Interviewer: One glutamate on a strand of this GIY-YIG domain-containing protein meets the starting nanobody through both its side chain and its backbone.

The target sequence is: MTKIYHIYIMSSISGVLYVGVTNNLVRRVWQHKMKLTEGFTKKYNCFKLVYFEEYQDINEAIAREKQLKRWGRLKKENLINKINPKWRDLLEEPNVGR

The starting binder is: QVQLVESGGGLVQPGGSLRLSCAASGFAVALGEMTWVRQAPGKGPEWIADIKYGEVTIRDDSTKGRFTISRDNAKNTLYLQMTSLKPEDTALYYCTAKRTIIASSGRTIEYRGPGTQVTVSS

Co-folded model of the target and the binder:
Amino acid sequence: MTKIYHIYIMSSISGVLYVGVTNNLVRRVWQHKMKLTEGFTKKYNCFKLVYFEEYQDINEAIAREKQLKRWGRLKKENLINKINPKWRDLLEEPNVGR
Amino acid sequence: QVQLVESGGGLVQPGGSLRLSCAASGFAVALGEMTWVRQAPGKGPEWIADIKYGEVTIRDDSTKGRFTISRDNAKNTLYLQMTSLKPEDTALYYCTAKRTIIASSGRTIEYRGPGTQVTVSS
Repeated sequence: MTKIYHIYIMSSISGVLYVGVTNNLVRRVWQHKMKLTEGFTKKYNCFKLVYFEEYQDINEAIAREKQLKRWGRLKKENLINKINPKWRDLLEEPNVGR
Repeated sequence: QVQLVESGGGLVQPGGSLRLSCAASGFAVALGEMTWVRQAPGKGPEWIADIKYGEVTIRDDSTKGRFTISRDNAKNTLYLQMTSLKPEDTALYYCTAKRTIIASSGRTIEYRGPGTQVTVSS
């Protein structure tokens, strides 16, 4: 059975970036959002999925996560902008016509 | 095991409407580059529209304004809402999903469903 891993970047409304790695990205992002729902005002401010990369090798995914955590903000922003220049929450249903 | 299964096709009169579904299993549609494609007999494929990283791109001018791509992440399903159908819309409609595996080679893996036939005829 082939395991899949994702590194990912979350963004708050104010633009704070969080880098993580997981074997179940949809569940992990949902867990992040559910914590904010329970803490009303904090939960609405923080948790957009703005970037991810997929890996089949956990060691490569962990190495990439560590690399991204060492990067300054500008490098992370450049990476996000290449695939998600509007900084949309990638797990929201898309808006047609925008 | 990634699977894509289309449904909702059929015979419809000109001016009619259909909604096609592409049910996915084995991956989350929100994490793939999802596309609707059609192919009429004896013709090459025509890319209609895609959703990539949360952004919709309309690829086919002839269906612009008539066809709408969307997805429902909870049902893990991609949709194509078709209106004002014309005989030239007659084709096999199928969805594709692309995933890019970064590790090792940066491979892109593409999956395709068997398609659903749409026939527009009076």

How are mutations judged?

Designer: Every structure and outcome comes from computational prediction, with nothing measured in a lab. Each candidate is compared with the best design so far, the reference. Numbering runs sequentially along each chain, without an antibody scheme.

Interviewer: Is L31Y worth making in the binder?

Designer: Leu31, in CDR1, rests against target Leu25, Val26 and Phe52. Probably not; binding is predicted to fall sharply. No reliable pose emerges, so I can only infer that tyrosine is too bulky or polar for this hydrophobic patch.

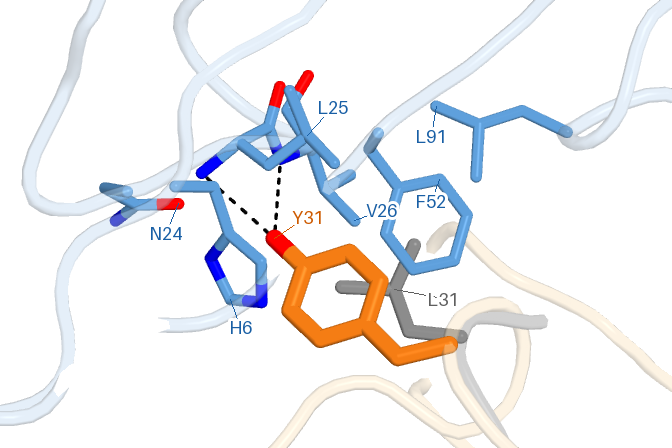
L31Y, with the old side chain gray, the new one orange and target residues including Leu25, Val26 and Phe52 blue. Each close-up shows one of several predicted models, with close polar atoms joined by dashes; some don't hold up in repeat predictions, and the text doesn't count them.

Interviewer: Is L31H with I102L an upgrade?

Designer: Besides Leu31, this changes CDR3's Ile102, which touches target Glu53 and Tyr55 and pairs backbones with that glutamate, Glu54. No, it's a large predicted downgrade. The binder's placement becomes uncertain. Histidine may suit the greasy patch poorly, but either mutation could be responsible.

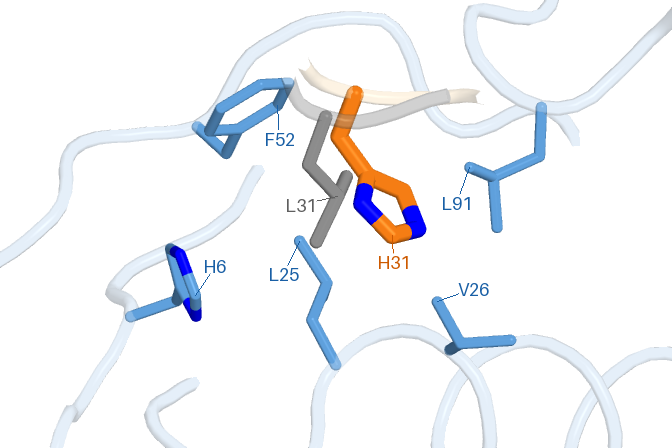
L31H laid onto the earlier pose, near target Leu25, Val26 and Phe52.

Interviewer: Would R99Q with R107Y bind better or worse?

Designer: In CDR3, Arg99 forms a salt bridge with target Glu54, while Arg107 grazes target Gln56. Far worse than the reference, in the prediction. There is no dependable pose, though losing the charge pair is a plausible cause.

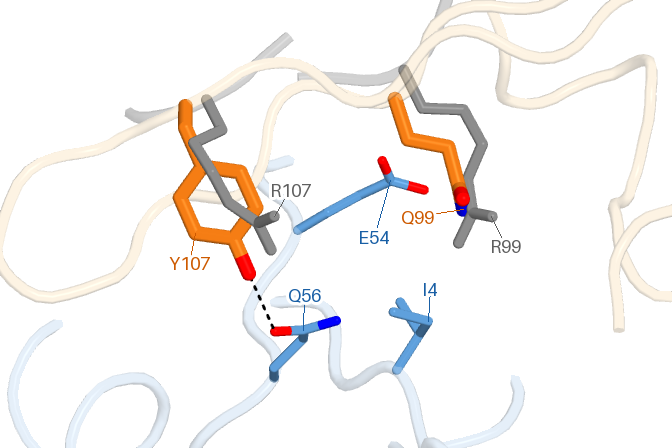
R99Q and R107Y beside target Ile4, Glu54 and Gln56.

Interviewer: What about V56I with I102F? Worth it?

Designer: Val56, in CDR2, sits on target Pro94, and Ile102 lies along the strand bearing target Glu54. Probably, yes. A gain in binding is predicted, and both mutations carry forward. Ile56 also reaches target Val96, while Phe102 keeps the strand contacts. Larger hydrophobic side chains may cover these surfaces better, though this candidate doesn't separate their effects.

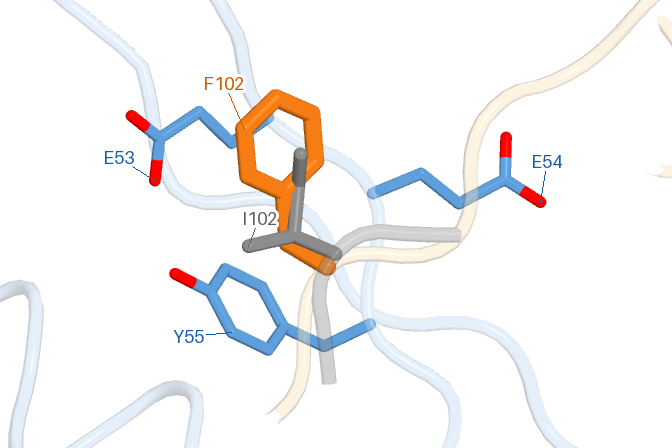
I102F beside target Glu53, Glu54 and Tyr55.

Interviewer: Is L31F with E55W an upgrade on that?

Designer: Leu31 now touches target Leu25 and Phe52, and CDR2's Glu55 skims target Lys86. No, a downgrade is predicted. Phe31 adds target Val26 and Leu91, and Trp55 lies against target Lys86 and Arg88, but binder Asn73 and Arg107 lose hydrogen bonds. The added bulk may shift the binder.

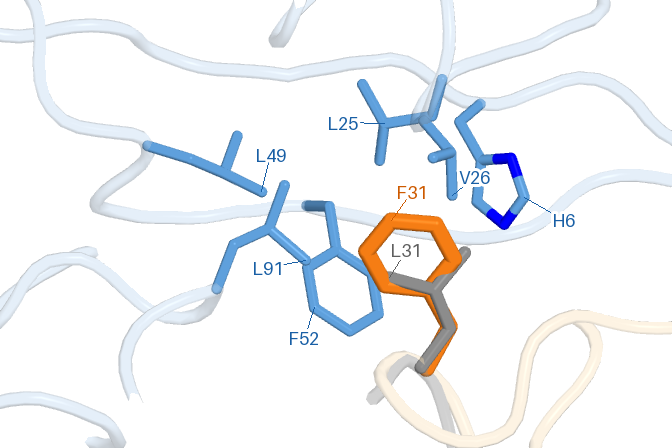
L31F among target Leu25, Val26, Phe52 and Leu91.

Interviewer: Would G54F bind better or worse?

Designer: The binder's Gly54, in CDR2, only brushes target Arg88, Leu90 and Pro94. Better, by prediction, so this becomes the reference. Phe54 settles against target Asn84, Arg88, Leu90 and Glu92, and both it and Ile56 pair backbones with target Asn95. The ring seems to fill vacant space, outweighing the hydrogen bonds that framework Arg71 loses.

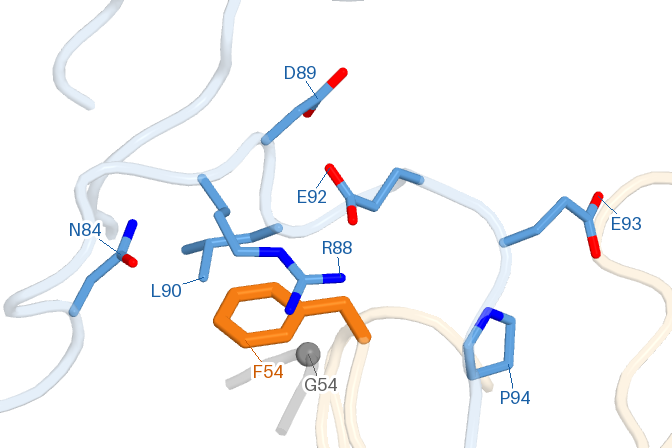
G54F beside target Asn84, Arg88, Leu90 and Glu92.

Interviewer: Is R99Y worth a try?

Designer: It replaces the binder's partner for target Glu54. Probably not; a steep fall in binding is expected. No convincing pose remains. Since this mutation comes alone, it suggests that a neutral ring cannot stand in for arginine's long, positive side chain.

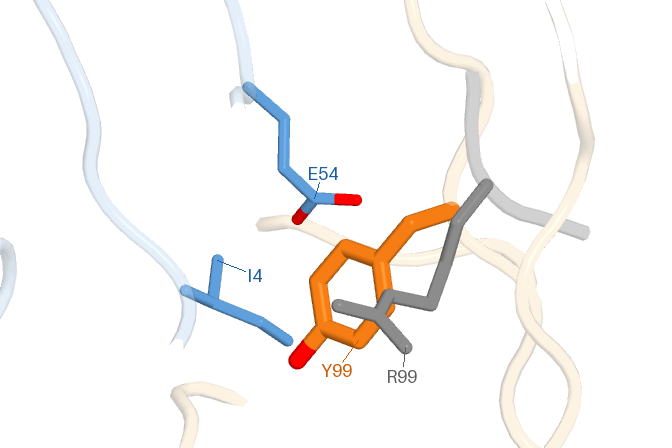
R99Y near target Ile4 and Glu54.

Interviewer: Does A103G improve on the reference?

Designer: Ala103, in CDR3, lightly touches target Tyr55 and Glu60. Yes, it's a predicted upgrade, and it is kept. Glycine makes equally little contact, but neighbouring Ser104 gains a hydrogen bond to target Glu60. A more flexible backbone may let the serine reach it.

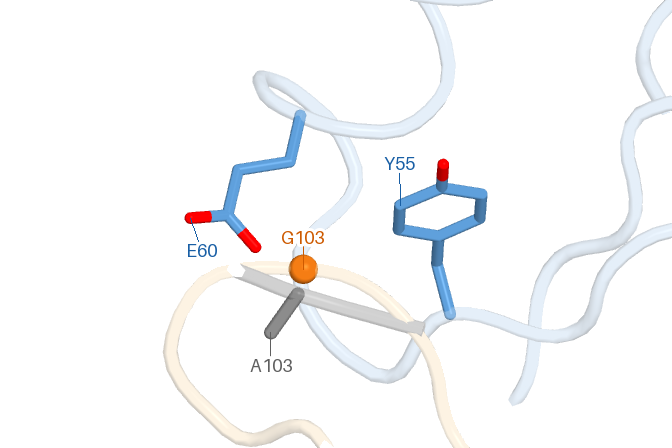
A103G near target Tyr55 and Glu60.

Interviewer: Better or worse with F54D?

Designer: Binder Phe54 lies against target Arg88, Leu90 and Glu92. Much worse, the prediction says. Aspartate forms a salt bridge with Arg88 but sits near the like-charged Glu92, and backbone pairing with target Asn95 disappears. The new bridge apparently cannot repay the repulsion and lost packing.

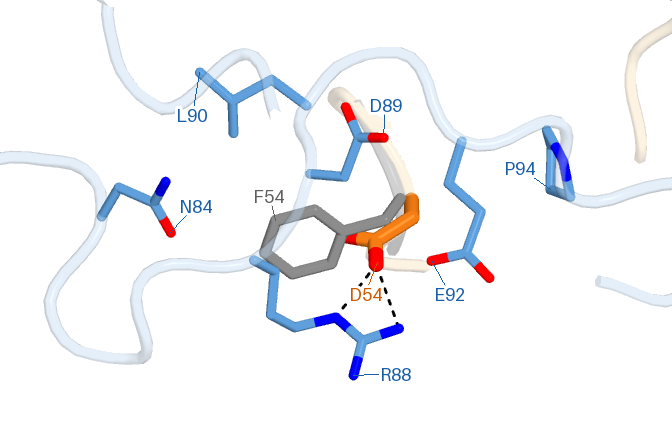
F54D beside target Arg88, Leu90 and Glu92.

Interviewer: Is it worth restoring isoleucine with F102I?

Designer: Phe102 covers target Glu53, Glu54 and Tyr55. Probably not; predicted binding drops a long way. Isoleucine keeps the backbone bond to Glu54 but loses Glu53, and CDR2 loses its pairing with target Asn95. This isolates the ring's value in the current design, perhaps in seating the whole binder.

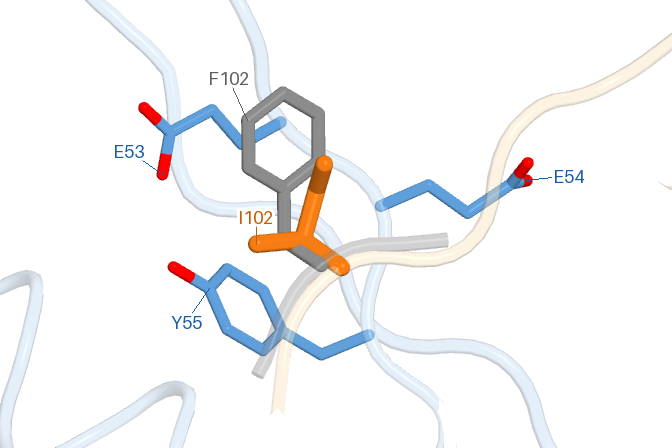
F102I against target Glu53, Glu54 and Tyr55.

Interviewer: Is I56A an upgrade?

Designer: Ile56 contacts target Pro94, Asn95 and Val96, with backbone bonds to target Asn95 and Gly97. No, it's a major computed downgrade. Alanine merely grazes Val96 and Gly97. The larger side chain probably holds this target loop where the backbones can pair.

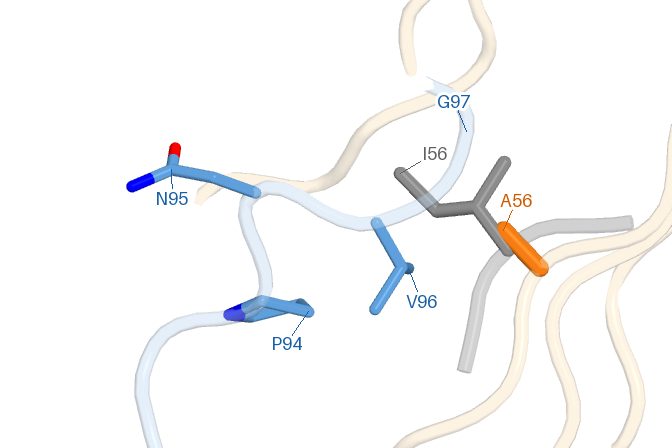
I56A beside target Pro94, Asn95, Val96 and Gly97.

Interviewer: Would Y53F bind better or worse?

Designer: Tyr53, in CDR2, leans on target Phe52 and Leu90. Worse than the reference, as modelled. Phenylalanine keeps both partners, yet CDR2's backbone bonds to target Asn95 go. The local contacts don't explain why the hydroxyl matters.

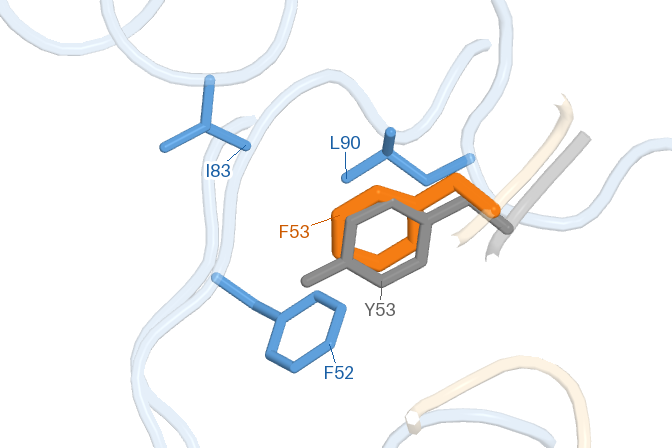
Y53F near target Phe52, Ile83 and Leu90.

Interviewer: And Y53I, is that worthwhile?

Designer: It replaces the same tyrosine against target Phe52 and Leu90. Probably not; binding is predicted to fall heavily. Isoleucine touches both, but neighbouring Phe54 loses target Arg88, Glu92 and Asn95. Taken with Y53F, this suggests the whole tyrosine helps position CDR2.

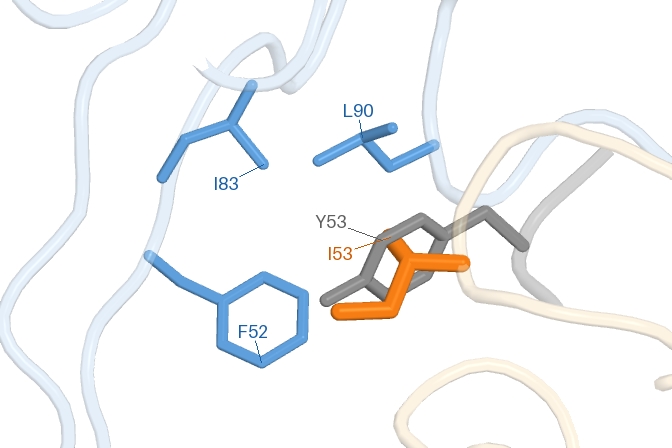
Y53I near target Phe52, Ile83 and Leu90.

Interviewer: Is R107Q a step up?

Designer: In the reference, Arg107 hydrogen-bonds to target Gln56. No, it's predicted to be a sideways move, so arginine stays. Glutamine makes no lasting contact with the target, which suggests that bond contributes little.

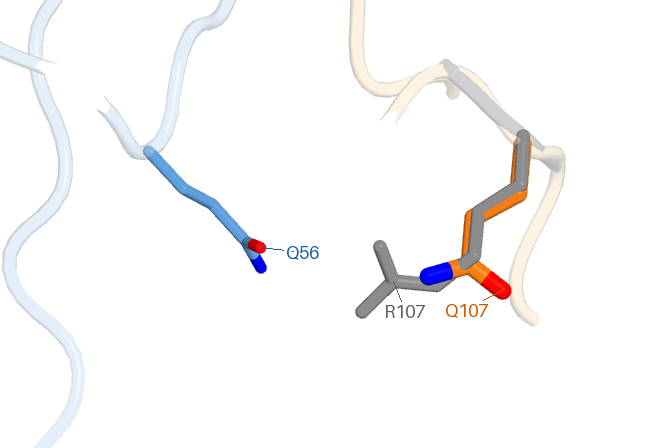
R107Q near target Gln56.

Interviewer: Would I56N with R99K bind better or worse?

Designer: Ile56 lies along target Pro94 to Gly97, and Arg99 pairs with target Glu54. Far worse, by prediction. Lysine preserves the salt bridge, whereas Asn56 retains only Pro94 and other CDR2 contacts slip. That points toward the polar asparagine, without clearing the lysine.

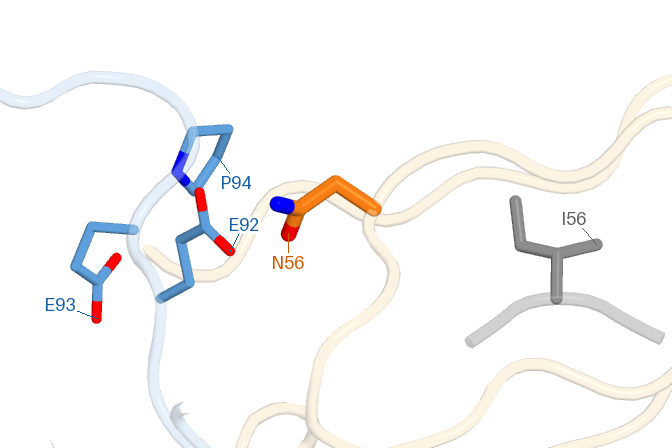
I56N, with the old binder laid onto the new pose, near target Glu92, Glu93 and Pro94.

Interviewer: Is R99N with I101L worth it?

Designer: Arg99 bridges to target Glu54, while CDR3's Ile101 touches that glutamate and target Gln56. Probably not; a large loss of binding is expected. No trustworthy pose results. Losing the positive charge would fit the earlier neutral replacements, but leucine's share is unknown.

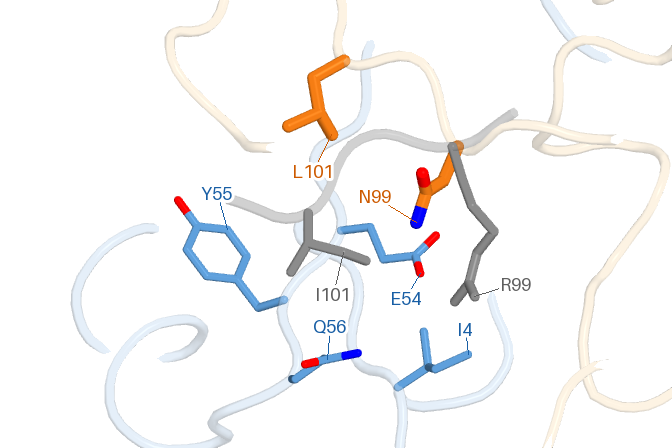
I101L and R99N laid onto the earlier pose, near target Glu54, Tyr55 and Gln56.

Interviewer: Which design comes out best overall?

Designer: The one carrying G54F, V56I, I102F and A103G. It is predicted to bind far better than the start, with a confidently modelled interface.

Its sequence is: QVQLVESGGGLVQPGGSLRLSCAASGFAVALGEMTWVRQAPGKGPEWIADIKYFEITIRDDSTKGRFTISRDNAKNTLYLQMTSLKPEDTALYYCTAKRTIFGSSGRTIEYRGPGTQVTVSS

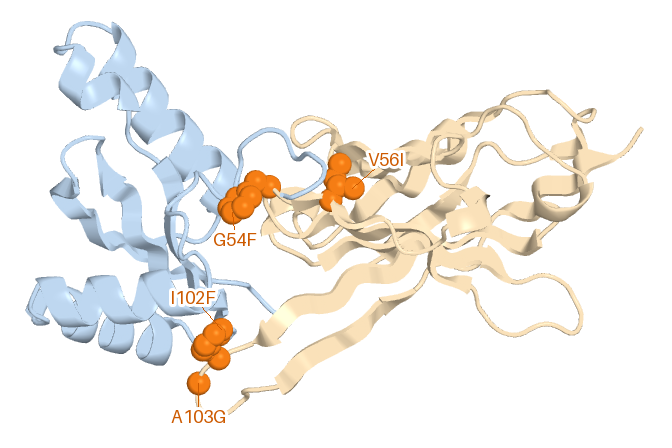
The final complex, with the target pale blue, the binder pale orange and side chains that differ from the start as orange spheres.

Interviewer: So what does this target want from a binder?

Designer: The predictions favor backbone pairing supported by hydrophobic side chains. Along the target strand around Glu54, that means binder Phe102, with Arg99 supplying the opposite charge and a flexible Gly103 nearby. Along the target loop from Arg88 to Gly97, it means an aromatic ring at binder position 54, isoleucine at 56 and tyrosine at 53. Binder Leu31 suits the patch around target Leu25 and Phe52, while binder position 107 tolerates glutamine.

On the binder, the predictions argue against rings at 31, neutral replacements at 99, aspartate at 54, small or polar residues at 56, and giving up either Tyr53 or the ring at 102.